# Mutations in a minibinder against a Paenibacillus DUF5071 domain-containing protein

The target was a DUF5071 domain-containing protein from Paenibacillus.

Target sequence: MTESNHLIPKSKFDFGAIQRLQQLDPQALIPILSELLVWLQDINWPVAIPMSKILLIVPNEIVPHVRNVLHTNDSEWIEWCLQYIVSFLPVALIRKLEPELQRIAYSPTKEEVEGESHLTAQELLQTLDNH

Starting minibinder sequence: QSVEMLLRNLKKMLKVAANTLKDYFERQEELAEEIRENKDDPEKAIELLEELIQVFRFMKELREDMRKAVEKLIAAIRDEDDDDDDDDQ

Co-folded model of the target and the binder:
């Protein structure tokens, strides 16, 4: 608990936390992934894009957490997860999110249409056609 | 990916980058003031200077990401011209 407090950013400018995460053994990221993924809720936060790259160090393990985000009503968080995590995943892992992508692509909320997340999801689904 | 999708994604990325750089520049100004306010505390001043170096590092990474996105779009535009059998004959 105390050790992980230094790993979770304390503010949008907590670059110290980013540095510690970048130097961490990837296995140590796994228990805190849900807490780290929160930092993609606003991609404009200075730590957000660096965080997205850290999360991709453990792509298999981030998938369930991304799935949980895709089931929320936070349309901005959904868009940033699609654009900065899912779009960089191997096709095999994108496929594990296909039900969520189908919903966003073809049954989007109004907010998801405004953010063009339905278009992002459609593009991701097109990558799955290449089996 | 299609050229239209890459262009749409680049447009979003450029907007994000503008907002993020604004925050970086604001943090730079805050750090400059905090460093001045702590001129008699060398340990704290060094800590603040180290944060400033990190701000510069992440600004550089952001610019590199934008350059790579532009390069990817250029490549896609060139590829679609060739794939459409759109000759300059």
């Amino acid at each position: 608990m105390t050790e992980s407090n230094h790993l979770i950013p304390k503010s949008k400018f907590d670059f110290g936390a980013i540095q510690r995460l970048q130097q961490l053994d990837p296995q140590a990221l796994i228990p805190i992934l849900s807490e780290l993924l929160v930092w993609l809720q606003d991609i404009n936060w200075p730590v957000a894009i660096p965080m997205s790259k850290i999360l991709l160090i453990v792509p298999n393990e981030i998938v369930p957490h991304v799935r949980n985000v895709l089931h929320t009503n936070d349309s901005e968080w959904i868009e940033w997860c699609l654009q900065y995590i899912v779009s960089f995943l191997p096709v095999a892992l994108i496929r594990k999110l296909e039900p969520e992508l189908q919903r966003i692509a073809y049954s989007p909320t109004k907010e998801e249409v405004e953010g063009e997340s339905h278009l992002t999801a459609q593009e991701l689904l097109q990558t799955l056609d290449n089996h | 990916q299609s050229v239209e999708m890459l262009l749409r994604n680049l447009k979003k990325m450029l907007k994000v980058a503008a907002n993020t750089l604004k925050d970086y520049f604001e943090r730079q100004e805050e750090l400059a003031e905090e460093i001045r306010e702590n001129k008699d505390d060398p340990e704290k001043a060094i800590e603040l200077l180290e944060e400033l170096i990190q701000v510069f590092r992440f600004m550089k990474e952001l610019r590199e990401d934008m350059r790579k996105a532009v390069e990817k779009l250029i490549a896609a535009i060139r590829d679609e011209d060739d794939d459409d059998d759109d000759d300059d004959q």

All complexes described here were modelled, and the effects on binding were predicted from them rather than measured.

## Step 1: K12S

K12S, in the binder's first helix, left computed binding about the same. The lysine had formed salt bridges with target E79 and E116 and a hydrogen bond to the backbone of G115. Serine gave these up and hydrogen-bonded to target Q83, which may have offset the loss. The starting sequence remained the working design.

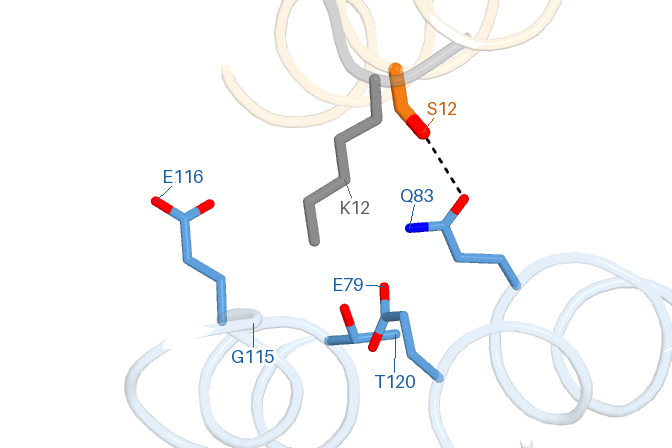
K12S with target E79, Q83, G115, E116 and T120, showing the old side chain in gray, the new one in orange and the target residues in blue. These views use one predicted model apiece and draw its polar contacts as dashes; the text follows the consensus of the predictions, so the two can differ.

## Step 2: N9S

The first-helix mutation N9S was predicted to be harmless, though it offered no gain. Asparagine and serine, both short and neutral, only grazed target Q83. Binder K12 came to rest against Q83 as well, without evident benefit, and the mutation was not kept.

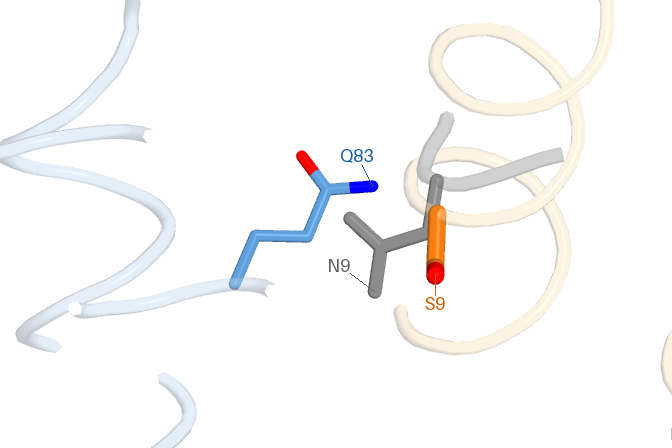
N9S beside target Q83.

## Step 3: V16M

V16M, further along the first helix, was expected to reduce affinity. Valine had packed against target I43 and W80, whereas methionine kept I43 but exchanged W80 for I49. The longer, more flexible side chain may have fitted this nonpolar patch less snugly. Valine was retained.

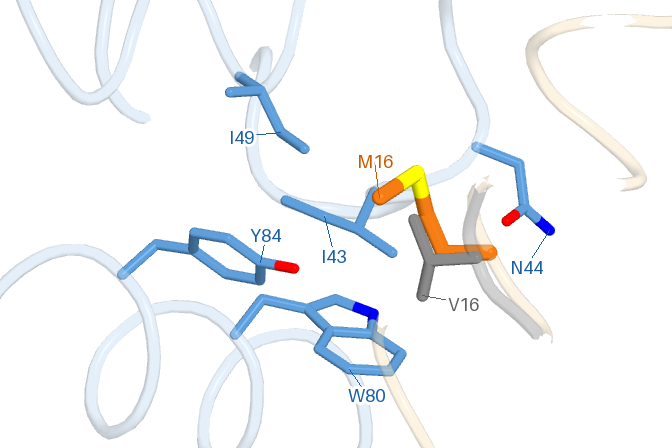
V16M among target I43, N44, I49, W80 and Y84.

## Step 4: N9K

N9K was predicted to be advantageous. Where asparagine had brushed target Q83, lysine also reached S87 and F88, though all these contacts were light. Neighbouring binder R8 gained a hydrogen bond to target T120. That bond may have contributed, as may the added positive charge near an acidic part of the target. The N9K variant became the working design.

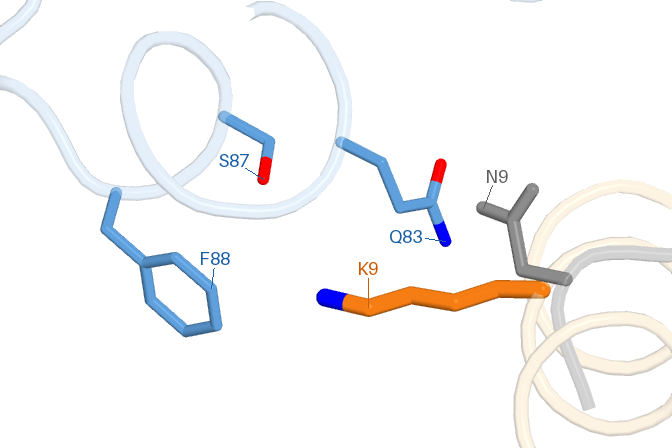
N9K with target Q83, S87 and F88.

## Step 5: R27A

Computed binding went down with R27A, in the first helix. Both arginine and alanine lay against F13, in a target loop, so no contact partner was lost. A methyl group probably covered less of the aromatic ring than the long arginine side chain had. The mutation was discarded.

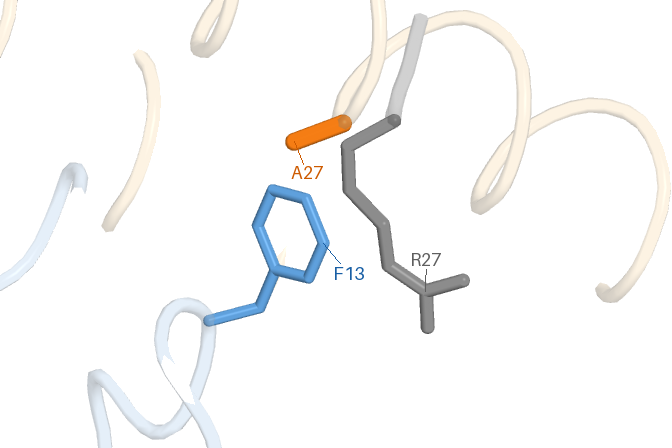
R27A next to target F13.

## Step 6: F58M

F58M, in the binder's second helix, was predicted to impair binding. Phenylalanine had nestled against target F15, I18 and P50, and methionine lost the contact with I18. A broad, rigid ring appeared to fill this hydrophobic surface better than a slender chain. Binder K12 made a salt bridge to target E116 in the variant, but this did not compensate, and F58 stayed.

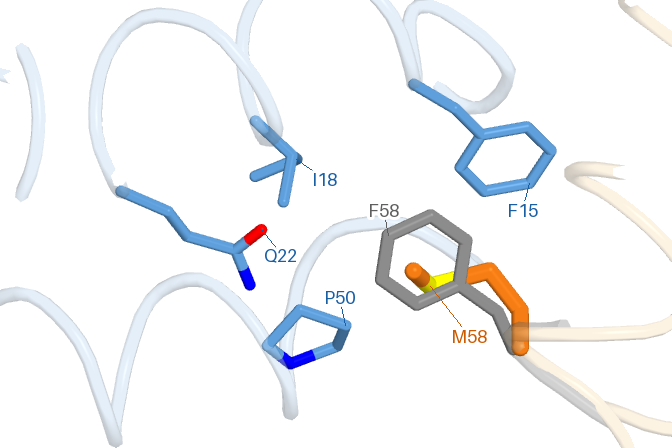
F58M with target F15, I18, Q22 and P50.

## Step 7: K9R

K9R was predicted to be tolerated, performing much like the working design. Arginine kept the light contacts with target Q83 and S87 and brushed L124 in place of F88. Together with the serine and asparagine results, this suggested that length or positive charge mattered more here than any particular contact. Lysine was kept.

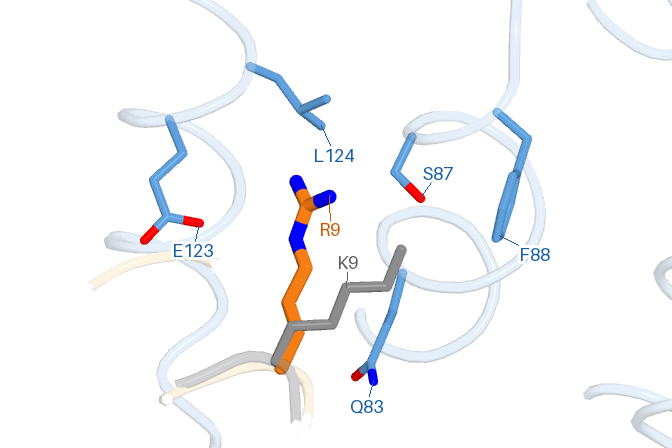
K9R with target Q83, S87, F88, E123 and L124.

## Step 8: L62I

The second-helix mutation L62I was predicted to be harmful. Leucine had made only glancing contact with target I49, and isoleucine made no lasting contact with the target. So small a loss did not readily explain the result. Isoleucine branches closer to the backbone and may have disturbed the helix or its packing. L62 was retained.

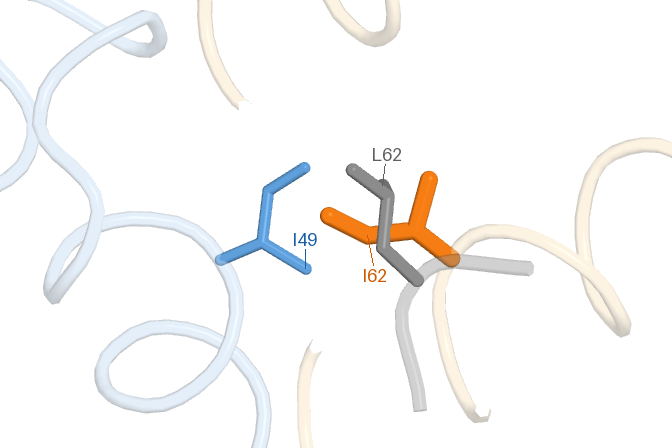
L62I near target I49.

## Step 9: R8N

R8N, in the first helix, was expected to reduce affinity. Arginine had formed salt bridges with target E116 and E123, lain against L119 and hydrogen-bonded to T120. Asparagine, shorter and uncharged, sustained none of these interactions. Binder K12 also lost its hydrogen bond to the target G115 backbone, although it paired with E116. The working design was unchanged.

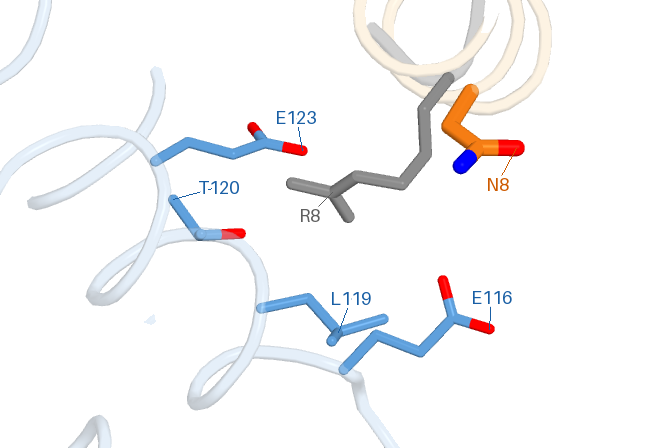
R8N with target E116, L119, T120 and E123.

## Step 10: R8E

Computed binding went down sharply with R8E. Glutamate lost all of the arginine's contacts and placed a negative charge near target E116 and E123, where it was probably repelled. The disturbance extended along the helix: binder K12 paired with target E116 but lost E79 and the G115 backbone, and binder V16 no longer met target W80. The mutation was rejected.

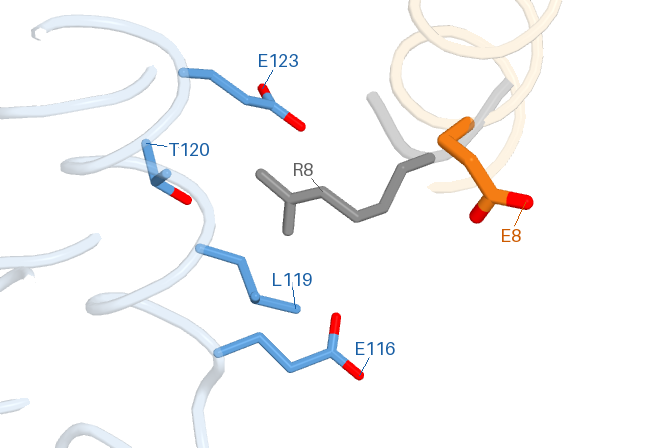
R8E with target E116, L119, T120 and E123.

## Step 11: V16S

V16S was predicted to be damaging. Serine formed a hydrogen bond to target N44 but gave up valine's packing against I43 and W80. The polar contact was apparently a poor exchange for covering those hydrophobic side chains, and valine stayed in place.

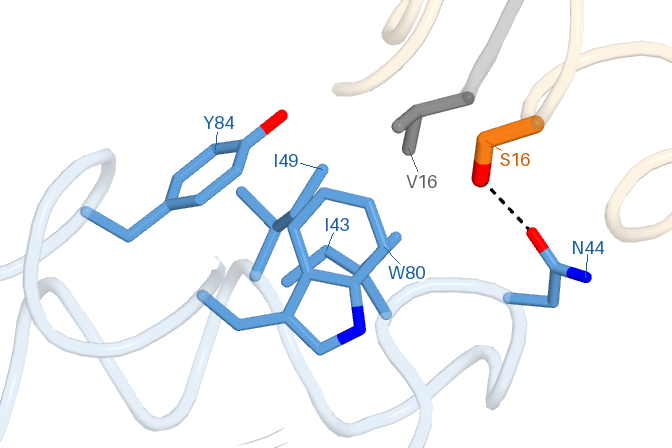
V16S among target I43, N44, I49, W80 and Y84.

## Step 12: R8A

R8A was predicted to impair binding. Alanine held no stable contact with the target, leaving E116, L119, T120 and E123 without their arginine partner. Because alanine suits a helix and introduces no opposing charge, the result pointed to the value of the arginine's own interactions. The mutation was not adopted.

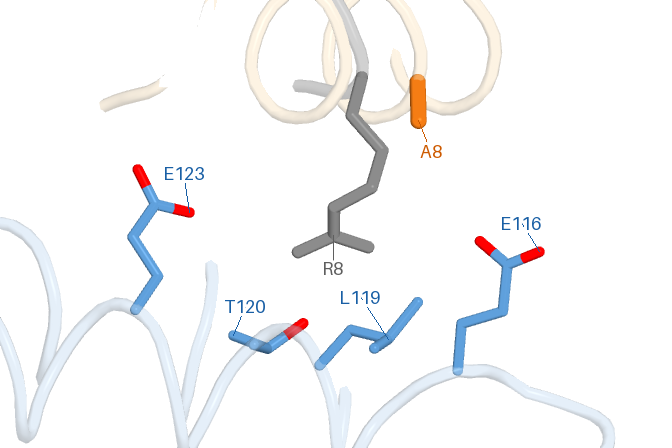
R8A with target E116, L119, T120 and E123.

## Step 13: V16Y

With V16Y, computed binding went down. Tyrosine packed against target I43 and W80, as valine had, and binder K9 settled more closely against target Q83. The contacts alone therefore gave no reason for the decline, although the ring may have been too bulky to sit comfortably. Valine was again retained.

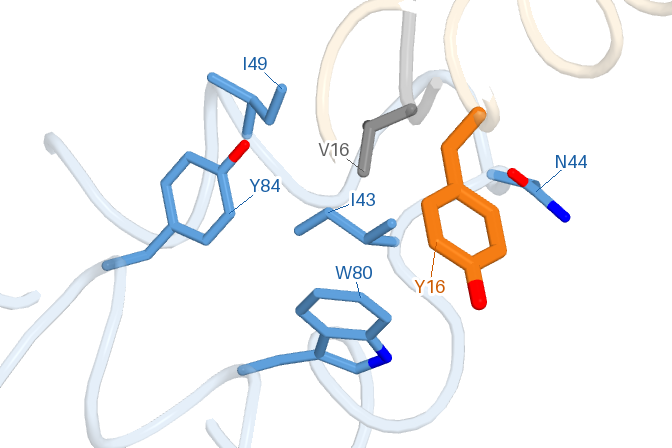
V16Y among target I43, N44, I49, W80 and Y84.

## Step 14: V16Q

V16Q was expected to reduce affinity. Glutamine preserved the contacts with target I43 and W80, while binder R8 and T20 gained packing against target E116 and N44, respectively. No lost contact accounted for the result, but a polar amide may have been ill suited to the hydrophobic patch. With methionine, serine, tyrosine and glutamine all disfavored, the site seemed to prefer a compact, nonpolar residue, and V16 was kept.

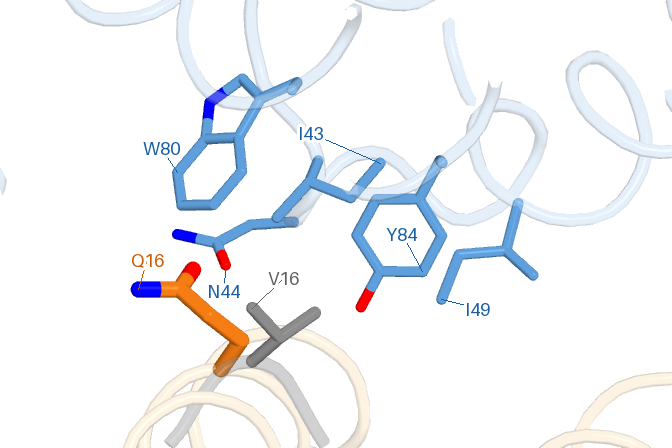
V16Q among target I43, N44, I49, W80 and Y84.

## Step 15: R8Q

R8Q was predicted to be harmful. Glutamine only skimmed target E116 and reproduced neither arginine's salt bridges nor its contacts with L119 and T120. A salt bridge from binder K12 to target E116 did not make up the difference. The results at position 8 were consistent with a need for both reach and positive charge, and arginine remained.

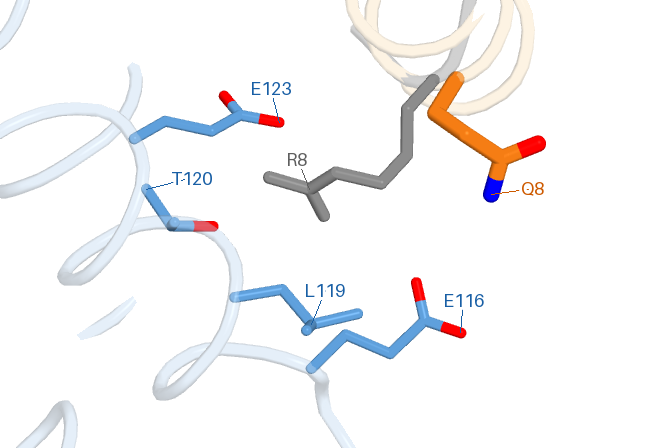
R8Q with target E116, L119, T120 and E123.

## Step 16: Y24M

Y24M, in the first helix, was expected to enhance affinity. Methionine preserved tyrosine's packing against target F15 and P46 while losing the hydrogen bond to the P46 backbone. Elsewhere, binder N19 gained a hydrogen bond to target N44, binder T20 packed against P46, and binder K12 paired with E116, although binder V16 lost contact with W80. The slimmer side chain may have let the helix settle more closely against the target loop containing N44 and P46. Y24M joined N9K in the working design.

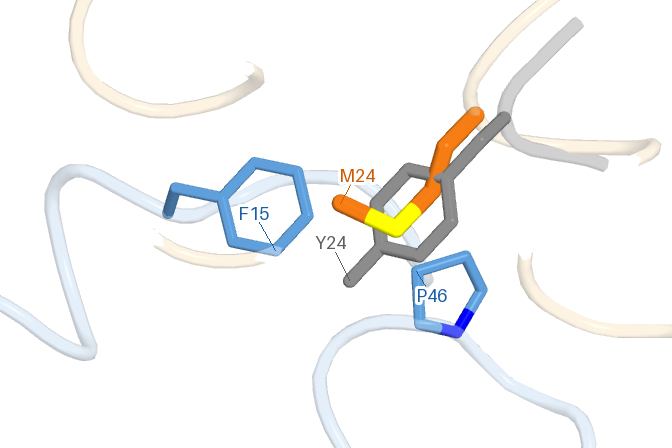
Y24M with target F15 and P46.

## Step 17: D65E

D65E, in the second helix, was predicted to be severely damaging. Both aspartate and glutamate formed a salt bridge with target K53, but binder N19 lost its hydrogen bond to target N44 in the variant. The extra methylene group may have shifted the binder as it accommodated the salt bridge, although the contacts did not fully explain so large an effect. Aspartate was retained.

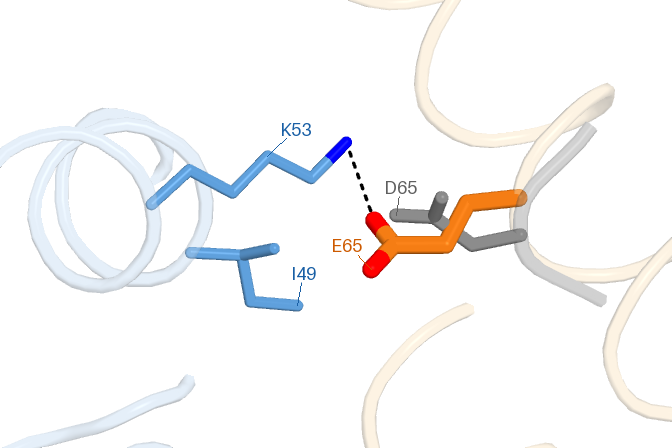
D65E with target I49 and K53.

## Step 18: Q54L

The second-helix mutation Q54L was predicted to improve binding. Glutamine had lain against target F15 and Q19, whereas leucine packed against F15 alone. A nonpolar side chain was probably a better partner for the aromatic ring, and it avoided the cost of partly burying an amide. Q54L was carried into the working design.

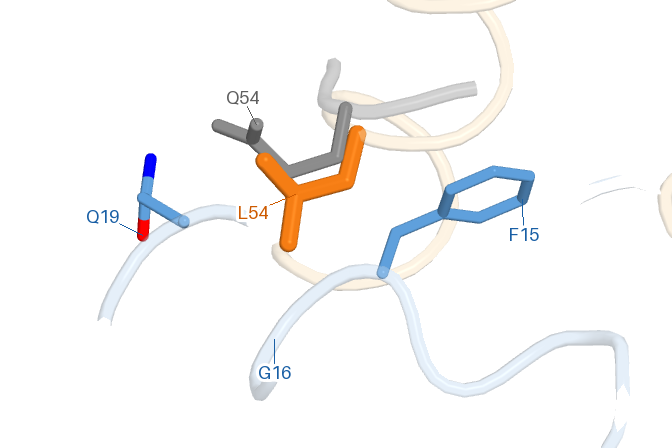
Q54L with target F15, G16 and Q19.

## Step 19: R27K

R27K left computed binding essentially unchanged. Lysine rested against target F13 just as arginine had. Given the decline with alanine, this suggested that a long, positively charged side chain suited the ring and that the guanidinium group itself was dispensable. Arginine was kept.

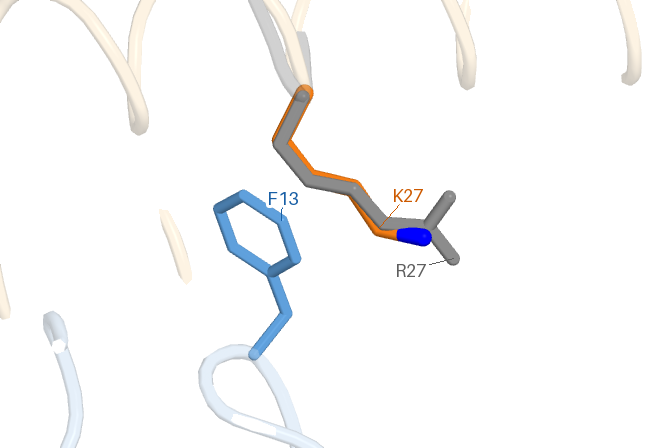
R27K next to target F13.

## The resulting design

The best design carried N9K, Y24M and Q54L. Its predicted binding was far better than that of the starting minibinder, and its interface was modelled with confidence. In this model, binder K9 formed a salt bridge with target E123, supporting a role for its charge.

Final sequence: QSVEMLLRKLKKMLKVAANTLKDMFERQEELAEEIRENKDDPEKAIELLEELILVFRFMKELREDMRKAVEKLIAAIRDEDDDDDDDDQ

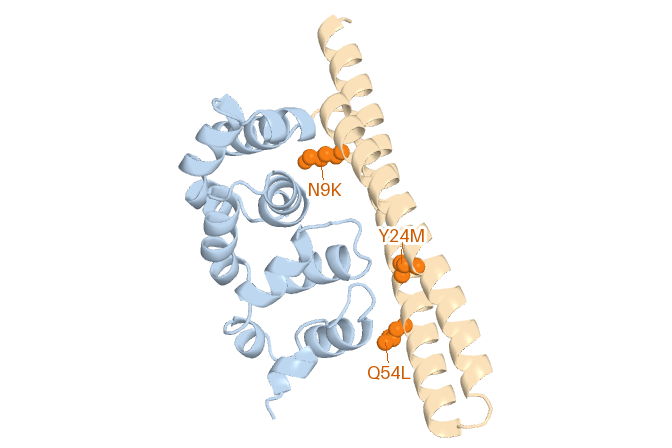
The whole final complex, with the target in pale blue, the binder in pale orange and the side chains that differ from the start as orange spheres.

## What the predictions favored

At the acidic patch around target E116 and E123, the predictions favored long, positively charged side chains: arginine at binder position 8 and lysine or arginine at position 9. Neutral replacements at position 8 were disfavored, and glutamate strongly so. Binder K12 also engaged acidic residues, but serine was tolerated there.

Around target F15, I18, P46 and P50, the predictions favored hydrophobic packing from binder M24, L54 and F58, with V55 also in contact. Methionine was preferred to tyrosine at position 24, but the aromatic ring was preferred to methionine at position 58. Target I43 was best matched by compact valine at binder position 16, where larger or polar replacements were disfavored. Target F13 was better served by arginine or lysine at binder position 27 than by alanine.

Binder N19, T20, D23 and R57 made polar contacts with target N44, the N44 backbone, K12 and Q22, respectively, but were not varied. Finally, the predictions argued against seemingly conservative exchanges in the binder's second helix, favoring leucine over isoleucine at position 62 and, by a wide margin, aspartate over glutamate at position 65, opposite target K53.